# Substitutions in a minibinder against magnesium-dependent phosphatase-1

The target is magnesium-dependent phosphatase-1 from Mucorales.

Target sequence: MTTSLLKKIPSKLPKMIVFDLDYTLWPEWIDCTGGPPYVYDEASNAVINPLGESLGFFEHTATIIALVKAFPDIQIGIASRTHTPEWAKSAIKLLRIPDLDNSTLIENVDYLEIYPGSKLKHFKSLSQKSGISCSEMLFFDDESRNREVCKLGVHFIHVNTKTGITPFQFENALHAFASNSGTTQTKMDKFFIAASKSKTQIKK

Starting binder sequence: MKLTREELSELAVQRLAAIFGKLAEALGAEGPPSEAALDERSREIAELRAIVESGDFPPEDRRNWRGALEALEKQVAELRAAR

Folding the sequences together gives this model.
Amino acid sequence: MTTSLLKKIPSKLPKMIVFDLDYTLWPEWIDCTGGPPYVYDEASNAVINPLGESLGFFEHTATIIALVKAFPDIQIGIASRTHTPEWAKSAIKLLRIPDLDNSTLIENVDYLEIYPGSKLKHFKSLSQKSGISCSEMLFFDDESRNREVCKLGVHFIHVNTKTGITPFQFENALHAFASNSGTTQTKMDKFFIAASKSKTQIKK
Amino acid sequence: MKLTREELSELAVQRLAAIFGKLAEALGAEGPPSEAALDERSREIAELRAIVESGDFPPEDRRNWRGALEALEKQVAELRAAR
């Protein structure tokens, strides 16, 4: 006799949550900016490039990272295909998570995969380095072309480029992961997309 | 009989996830949650904070839970202000 699962407490959590960077954690294509050297601006929690351009998180990014870190059995990965990997690394070494003792983003990430090309390579590497199956990974990314990682079993969540990840979207993604464990990632994507289309856009 | 470190950690994660789920659901609803619902969330957060501060946890886990509790308190304050 299977016990009924509580809707607000997912019965199964991912072993890794993976984030894209551009238009997922911050509202910019970093390789289309002026690039480093950066000066960190504490007041705005942003890096400032030599052109005076500011790059900081979406409204809810730091909160989402802090919430994930509270789950000790969930590891955090980054999968980015930027053409400027060292610019992205420079930014995440400076940007801070206020609720985690003002630590840097990079200090809170377990695995980095930042380089151009298909994210199939990124996810094969994440799985190899961590020992975690791709089917236990939940992936947030704003670009539909990266859905190809679902072929490896990854659970893909599409991010709205205007808001980044919101707390509501994050909670729904955890529920969808638990409901669809053992199903194809394509079904999870369709379910999440349909829910997004039937409601006001998830705010940042 | 005391709970082990692992059992306390599982309890902390479970309670945190429950609070988060209720707040995230409220953010998606039409209109703000009732004052009573927000008071219950505040009470749940305060109870969990007491466990986090008194339990024998790994230092990193305690730090991370403090951060998450701070984030949840901000969310409750935002929802209360929206009433």
């Amino acid at each position: 006799m299977t016990t009924s699962l509580l809707k607000k407490i997912p019965s199964k959590l991912p072993k890794m949550i993976v984030f894209d960077l551009d238009y997922t954690l911050w509202p910019e294509w970093i390789d289309c900016t002026g690039g480093p050297p950066y000066v960190y601006d504490e007041a705005s929690n942003a890096v400032i490039n030599p052109l005076g351009e500011s790059l900081g998180f979406f409204e809810h990014t730091a909160t989402i990272i802090a919430l994930v870190k509270a789950f000790p059995d969930i590891q955090i990965g980054i999968a980015s295909r930027t053409h400027t990997p060292e610019w992205a690394k420079s930014a995440i070494k400076l940007l801070r998570i206020p609720d985690l003792d003002n630590s840097t983003l990079i200090e809170n990430v377990d695995y980095l995969e930042i380089y151009p090309g298909s994210k199939l390579k990124h996810f094969k590497s994440l799985s190899q380095k961590s020992g975690i199956s791709c089917s236990e990974m939940l992936f947030f990314d704003d670009e539909s072309r990266n859905r190809e990682v679902c072929k490896l079993g990854v659970h893909f969540i599409h991010v709205n480029t205007k808001t980044g990840i919101t707390p509501f979207q994050f909670e729904n993604a955890l529920h969808a992961f638990a409901s669809n464990s053992g199903t194809t990632q394509t079904k999870m994507d369709k379910f999440f997309i349909a829910a997004s289309k039937s409601k006001t856009q998830i705010k940042k | 009989m005391k709970l082990t470190r692992e059992e306390l950690s599982e309890l902390a994660v479970q309670r945190l996830a429950a609070i988060f789920g209720k707040l995230a659901e409220a953010l998606g609803a039409e209109g703000p949650p009732s004052e009573a619902a927000l008071d219950e969330r505040s009470r749940e957060i305060a109870e969990l904070r007491a466990i986090v501060e008194s339990g024998d946890f790994p230092p990193e886990d305690r730090r991370n839970w403090r951060g998450a509790l701070e984030a949840l308190e901000k969310q409750v304050a935002e929802l209360r202000a929206a009433r």

All structures and binding outcomes described here are computed predictions, not measurements.

## Step 1: R63Q

Q: What does R63Q do in the binder's third helix?

A: The variant ranks far lower than the starting design. Binder Arg63 forms a salt bridge with target Asp101, and with glutamine the binder cannot be placed reliably. A neutral amide probably cannot stand in for that charge pairing, and Arg63 stays.

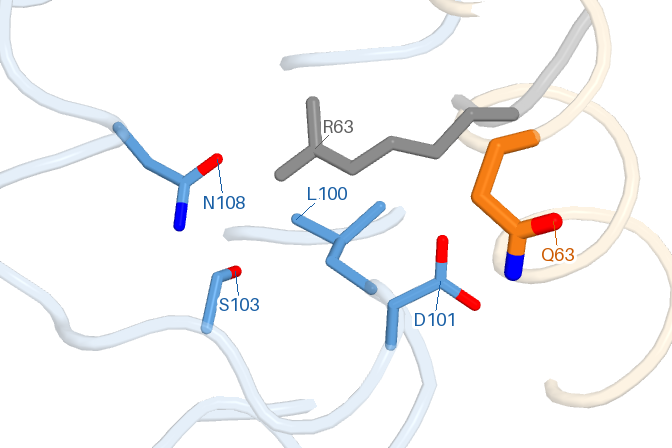
R63Q overlaid on the earlier pose, with the old side chain gray, the new one orange, and target Leu100, Asp101, Ser103 and Asn108 blue. Each close-up shows one of several predicted models, with close polar atoms joined by dashes; only those that persist from model to model count as bonds in the text.

## Step 2: Q75M

Q: How does Q75M, farther along that helix, fare?

A: Predicted affinity rises sharply. Binder Gln75 only grazes target Thr63, Leu67 and Pro167, whereas methionine settles against Thr63 and Pro167. A flexible, nonpolar side chain likely suits this largely hydrophobic patch better than an amide. The gain comes even though binder Glu78 now lies near the similarly charged target Glu59. Q75M enters the parent sequence, the best design so far, on which the next step builds.

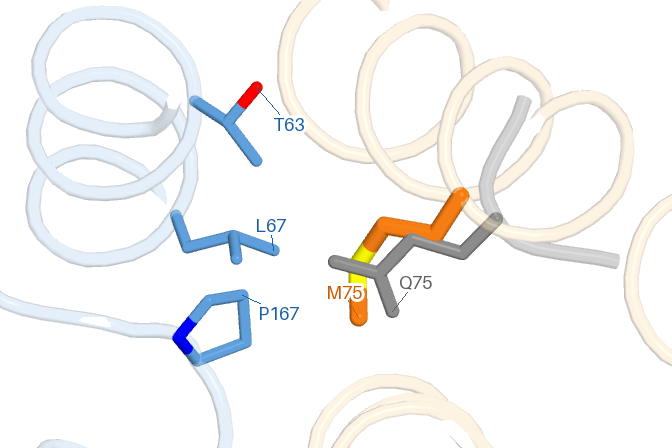
Q75M beside target Thr63, Leu67 and Pro167.

## Step 3: F20Y

Q: What happens when F20Y adds a hydroxyl in the first helix?

A: Predicted affinity falls steeply. Like phenylalanine, binder Tyr20 lies against target Leu67, Pro167, Phe170 and Glu171, and it adds hydrogen bonds to the backbone of Pro167 and Glu171. Binder Ala71 also gains a backbone hydrogen bond to target Asp99, but binder Ala17 and Ala68 lose contact with target Phe71 and Leu67, respectively. Accommodating the hydroxyl may cost more than the new bonds repay. Phe20 is retained.

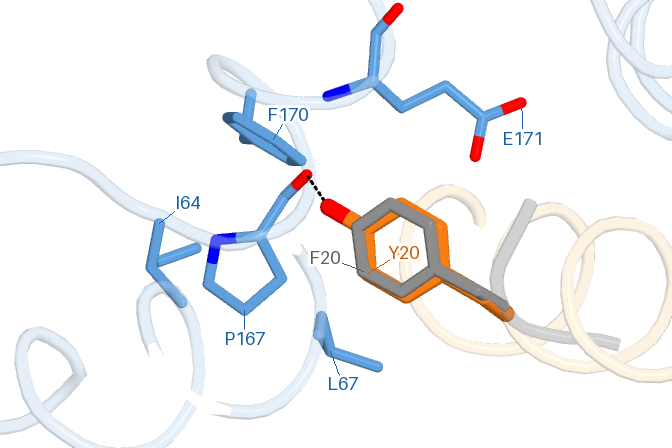
F20Y among target Ile64, Leu67, Pro167, Phe170 and Glu171.

## Step 4: K22F and A26N

Q: How do K22F and A26N, both in the first helix, affect the ranking?

A: It stays about the same. Binder Lys22 only brushes target Leu5, and Phe22, Ala26 and Asn26 make no lasting contact. Elsewhere, binder Arg15 gains contact with target Met1, while binder Leu16 and Ala68 lose their packing against target Ala70 and Leu67. Neither substitution is kept.

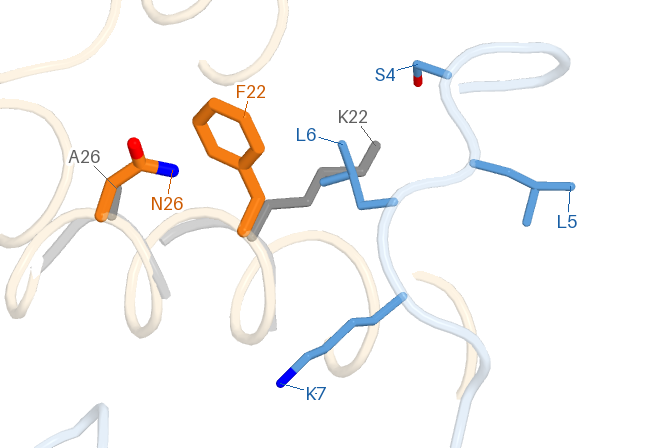
K22F and A26N with target Ser4, Leu5, Leu6 and Lys7.

## Step 5: W65L and E70R

Q: What comes of pairing W65L with E70R in the third helix?

A: The pair is computed to be favorable. Binder Glu70 rests against target Asp99, acid beside acid. Arg70 keeps that contact, hydrogen-bonds to the Asp99 backbone and forms a salt bridge with target Asp101. Binder Leu65 only skims target Ala70, giving up the packing and backbone hydrogen bond that Trp65 makes there. Better charge matching plausibly outweighs this loss, though neither substitution is tested alone. Both join the parent sequence.

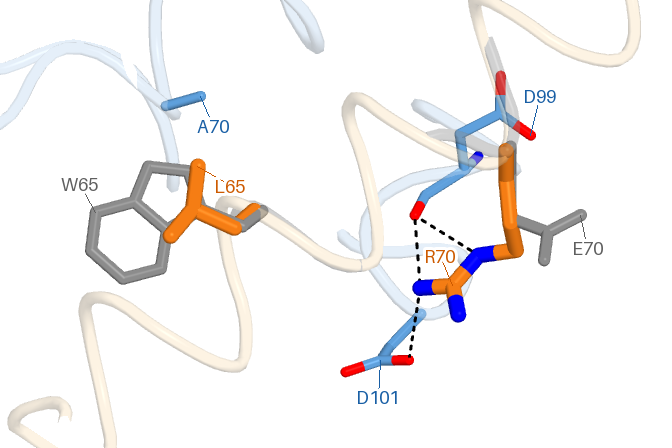
E70R and W65L with target Ala70, Asp99 and Asp101.

## Step 6: F20W and R63F

Q: Where does a variant with F20W and R63F rank?

A: It ranks far lower and is dropped. No dependable complex is predicted, so the new contacts are unknown. Tryptophan may be too bulky for the site of binder Phe20, and Phe63 cannot form the salt bridge with target Asp101. Either or both could be responsible.

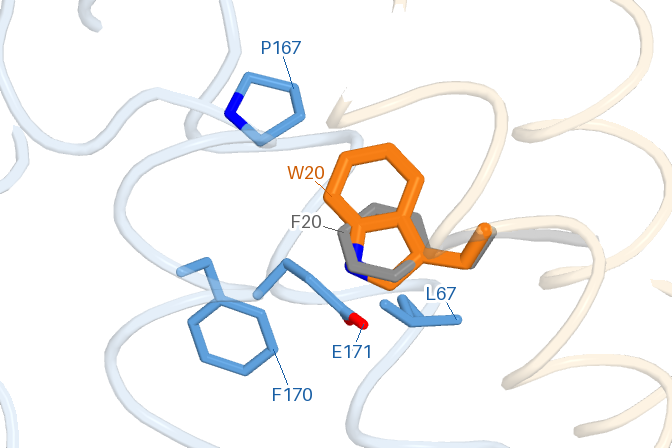
F20W overlaid on the earlier pose, with target Leu67, Pro167, Phe170 and Glu171.

## Step 7: Q14R

Q: What is the effect of Q14R in the first helix?

A: Predicted affinity is essentially unchanged. Binder Gln14 leans on target Ile9, which arginine hardly reaches, while binder Ala17 regains a contact with target Phe71 lost in step 5. These shifts may cancel or simply matter little. The parent sequence keeps Gln14.

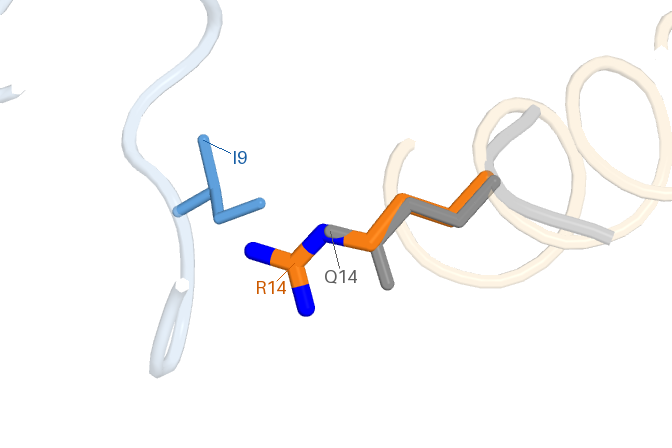
Q14R next to target Ile9.

## Step 8: Q14L and F20V

Q: How does the binder respond to Q14L with F20V?

A: This variant is far inferior by the score and is set aside. Binder Leu14 preserves the contact with target Ile9, but Val20 reaches only target Leu67, losing Pro167, Phe170 and Glu171. Binder Ala71 also leaves target Thr63, and binder Glu78 loses a hydrogen bond to target His60. An underfilled site around Val20 is the likelier cause, although the two substitutions are not separated.

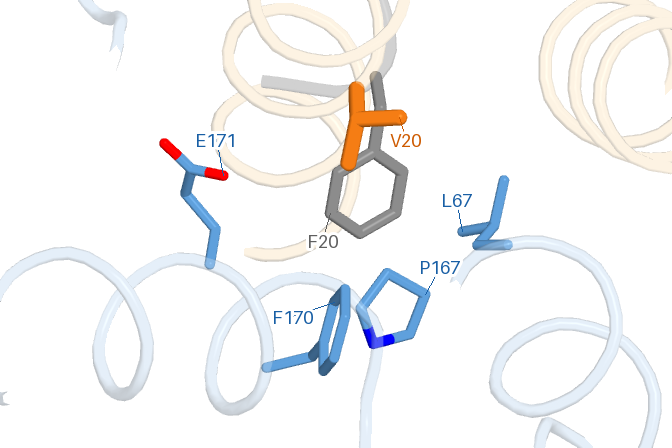
F20V facing target Leu67, Pro167, Phe170 and Glu171.

## Step 9: L65H and E78I

Q: What do L65H and E78I do together in the third helix?

A: Predicted affinity is lower, so neither is adopted. Binder His65, like leucine, scarcely meets target Ala70. Binder Ile78 makes no steady contact, removing both the possible repulsion between Glu78 and target Glu59 and the hydrogen bond to target His60. That bond may be worth more than the repulsion costs, though His65 could also contribute.

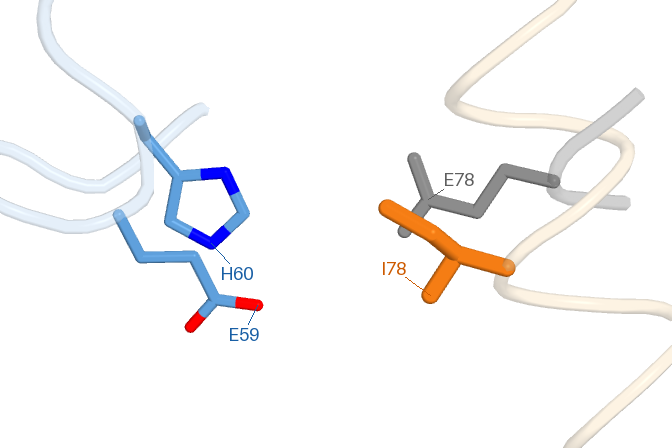
E78I near target Glu59 and His60.

## Step 10: D61K

Q: How does the charge reversal D61K, early in the third helix, compare with the parent sequence?

A: The two rank about level. Binder Asp61 grazes target Pro72, and lysine only grazes target Ala70 and Pro72. Neither has a charged partner on the target, which may explain the indifference. Asp61 remains.

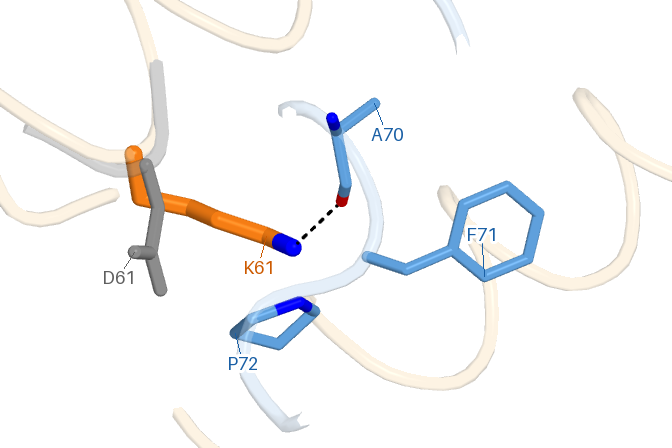
D61K beside target Ala70, Phe71 and Pro72.

## Step 11: G67A

Q: What follows when G67A adds a methyl group to the third helix?

A: The substitution is computed to be unfavorable. Binder Gly67 has only glancing contact with target Ala66, Asp99 and Leu100, while alanine sits against Asp99 and Leu100. Added packing does not itself explain the decline; perhaps the methyl crowds a close approach of the helix. Gly67 stays.

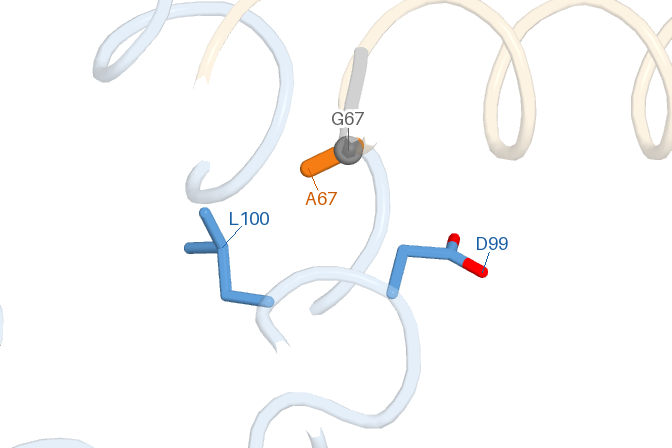
G67A with target Asp99 and Leu100.

## Step 12: D61V

Q: What about a nonpolar side chain at position 61, with D61V?

A: Predicted affinity hardly moves. Binder Val61 loses the faint contact of Asp61 with target Pro72 and is not carried forward. With acidic, basic and nonpolar residues ranking alike, this position appears peripheral.

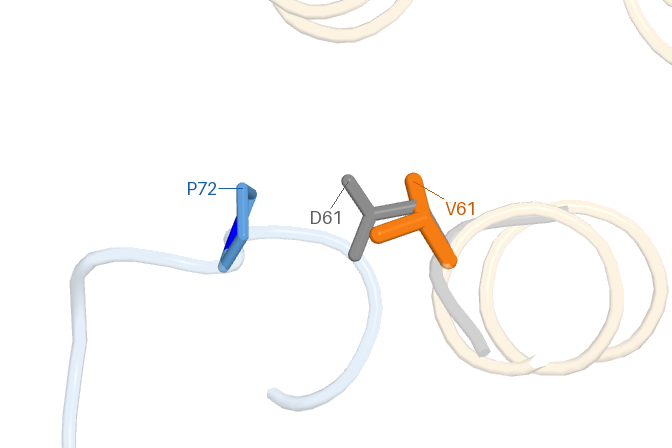
D61V near target Pro72.

## Step 13: N64S and R70M

Q: How do the third-helix substitutions N64S and R70M fare?

A: They rank far lower than the parent sequence and are discarded. Binder Ser64 keeps the hydrogen bond to the backbone of target Lys69 but lacks asparagine's packing against that residue. Binder Met70 still touches target Asp99, without arginine's backbone hydrogen bond or its salt bridge to target Asp101. Losses at both positions may contribute.

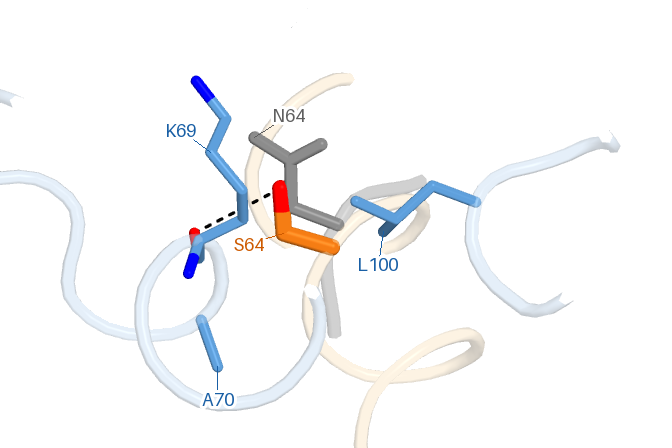
N64S with target Lys69, Ala70 and Leu100.

## Step 14: G31L and A46E

Q: What results from G31L in a loop and A46E in the second helix?

A: The pair is computed to be roughly neutral. Neither binder position holds a contact with the target before or after, consistent with so little effect. The parent sequence is unchanged.

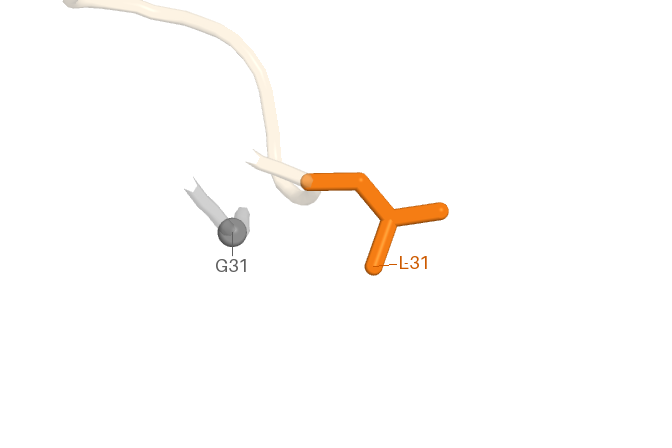
G31L, with no target residue close enough to be drawn.

## Step 15: Q14I and A68L

Q: What happens with Q14I in the first helix and A68L in the third?

A: Predicted affinity is much lower, and the binder's placement becomes uncertain. In the parent sequence, Gln14 contacts target Ile9, and Ala68 lightly touches target Ala66, Leu67 and Ala70. Because position 14 tolerates arginine, crowding by binder Leu68 is the more plausible cause, but it is not isolated. Neither substitution is kept.

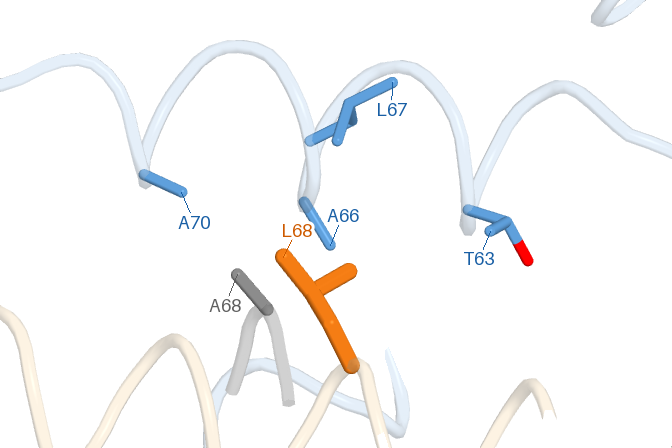
A68L with target Thr63, Ala66, Leu67 and Ala70.

## Step 16: A71N

Q: Where does A71N, in the third helix, leave the design?

A: It is greatly inferior by the score. Binder Ala71 nestles against target Thr63, and the asparagine variant yields no trustworthy bound arrangement. A larger, polar side chain probably fits poorly in this space, and Ala71 is retained.

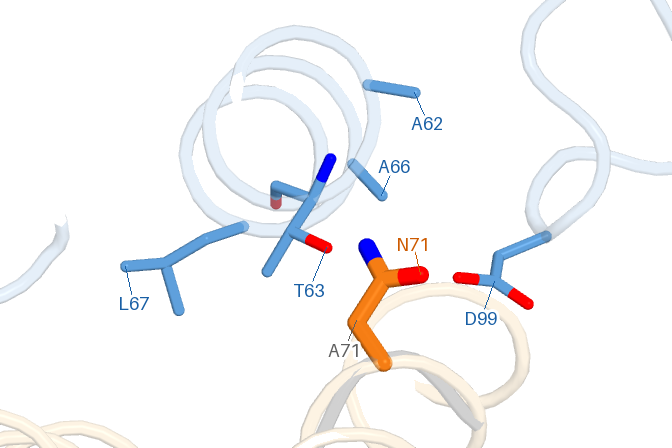
A71N overlaid on the earlier pose, with target Ala62, Thr63, Ala66, Leu67 and Asp99.

## The resulting design: W65L, E70R and Q75M

The best design in the series carries W65L, E70R and Q75M. It ranks far higher than the start, and its interface is predicted with confidence.

Final binder sequence: MKLTREELSELAVQRLAAIFGKLAEALGAEGPPSEAALDERSREIAELRAIVESGDFPPEDRRNLRGALRALEKMVAELRAAR

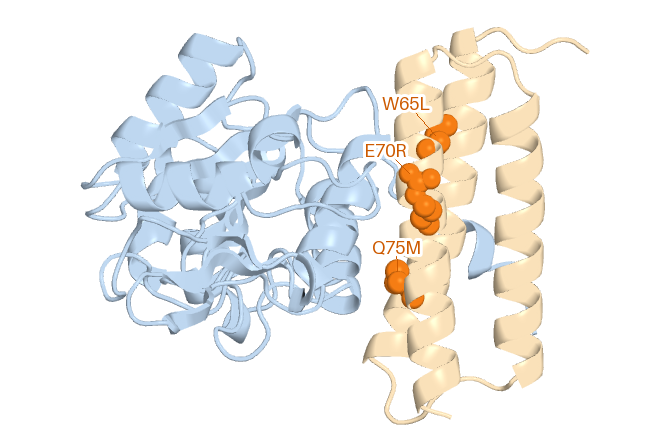
The whole final complex, with the target pale blue, the binder pale orange and the side chains that differ from the start as orange spheres.

## What this target wants from a binder

The predictions favor an interface carried by the binder's first and third helices. The target's hydrophobic patch is best served by well-fitted nonpolar side chains: binder Phe20 against target Leu67, Pro167 and Phe170, and binder Met75 against target Thr63 and Pro167. Variants with tyrosine, tryptophan or valine at position 20 all rank far lower, although only tyrosine is tested alone.

At the target's acidic loop, the favored design offers positive charge, with binder Arg63 and Arg70 pairing with target Asp101, and binder Lys74 with target Asp99. It also keeps the hydrogen bonds from binder Asn64 to the backbone of target Lys69 and from binder Glu78 to target His60. Where the third helix runs close to the target, small residues are preferred: Gly67, Ala71 and probably Ala68.

The predictions argue against enlarging those small residues, removing the positive charges or placing polar groups in the hydrophobic patch, even when they add hydrogen bonds. The substitutions tried at binder positions 22, 26, 31, 46 and 61, at or beyond the edge of the interface, make little computed difference.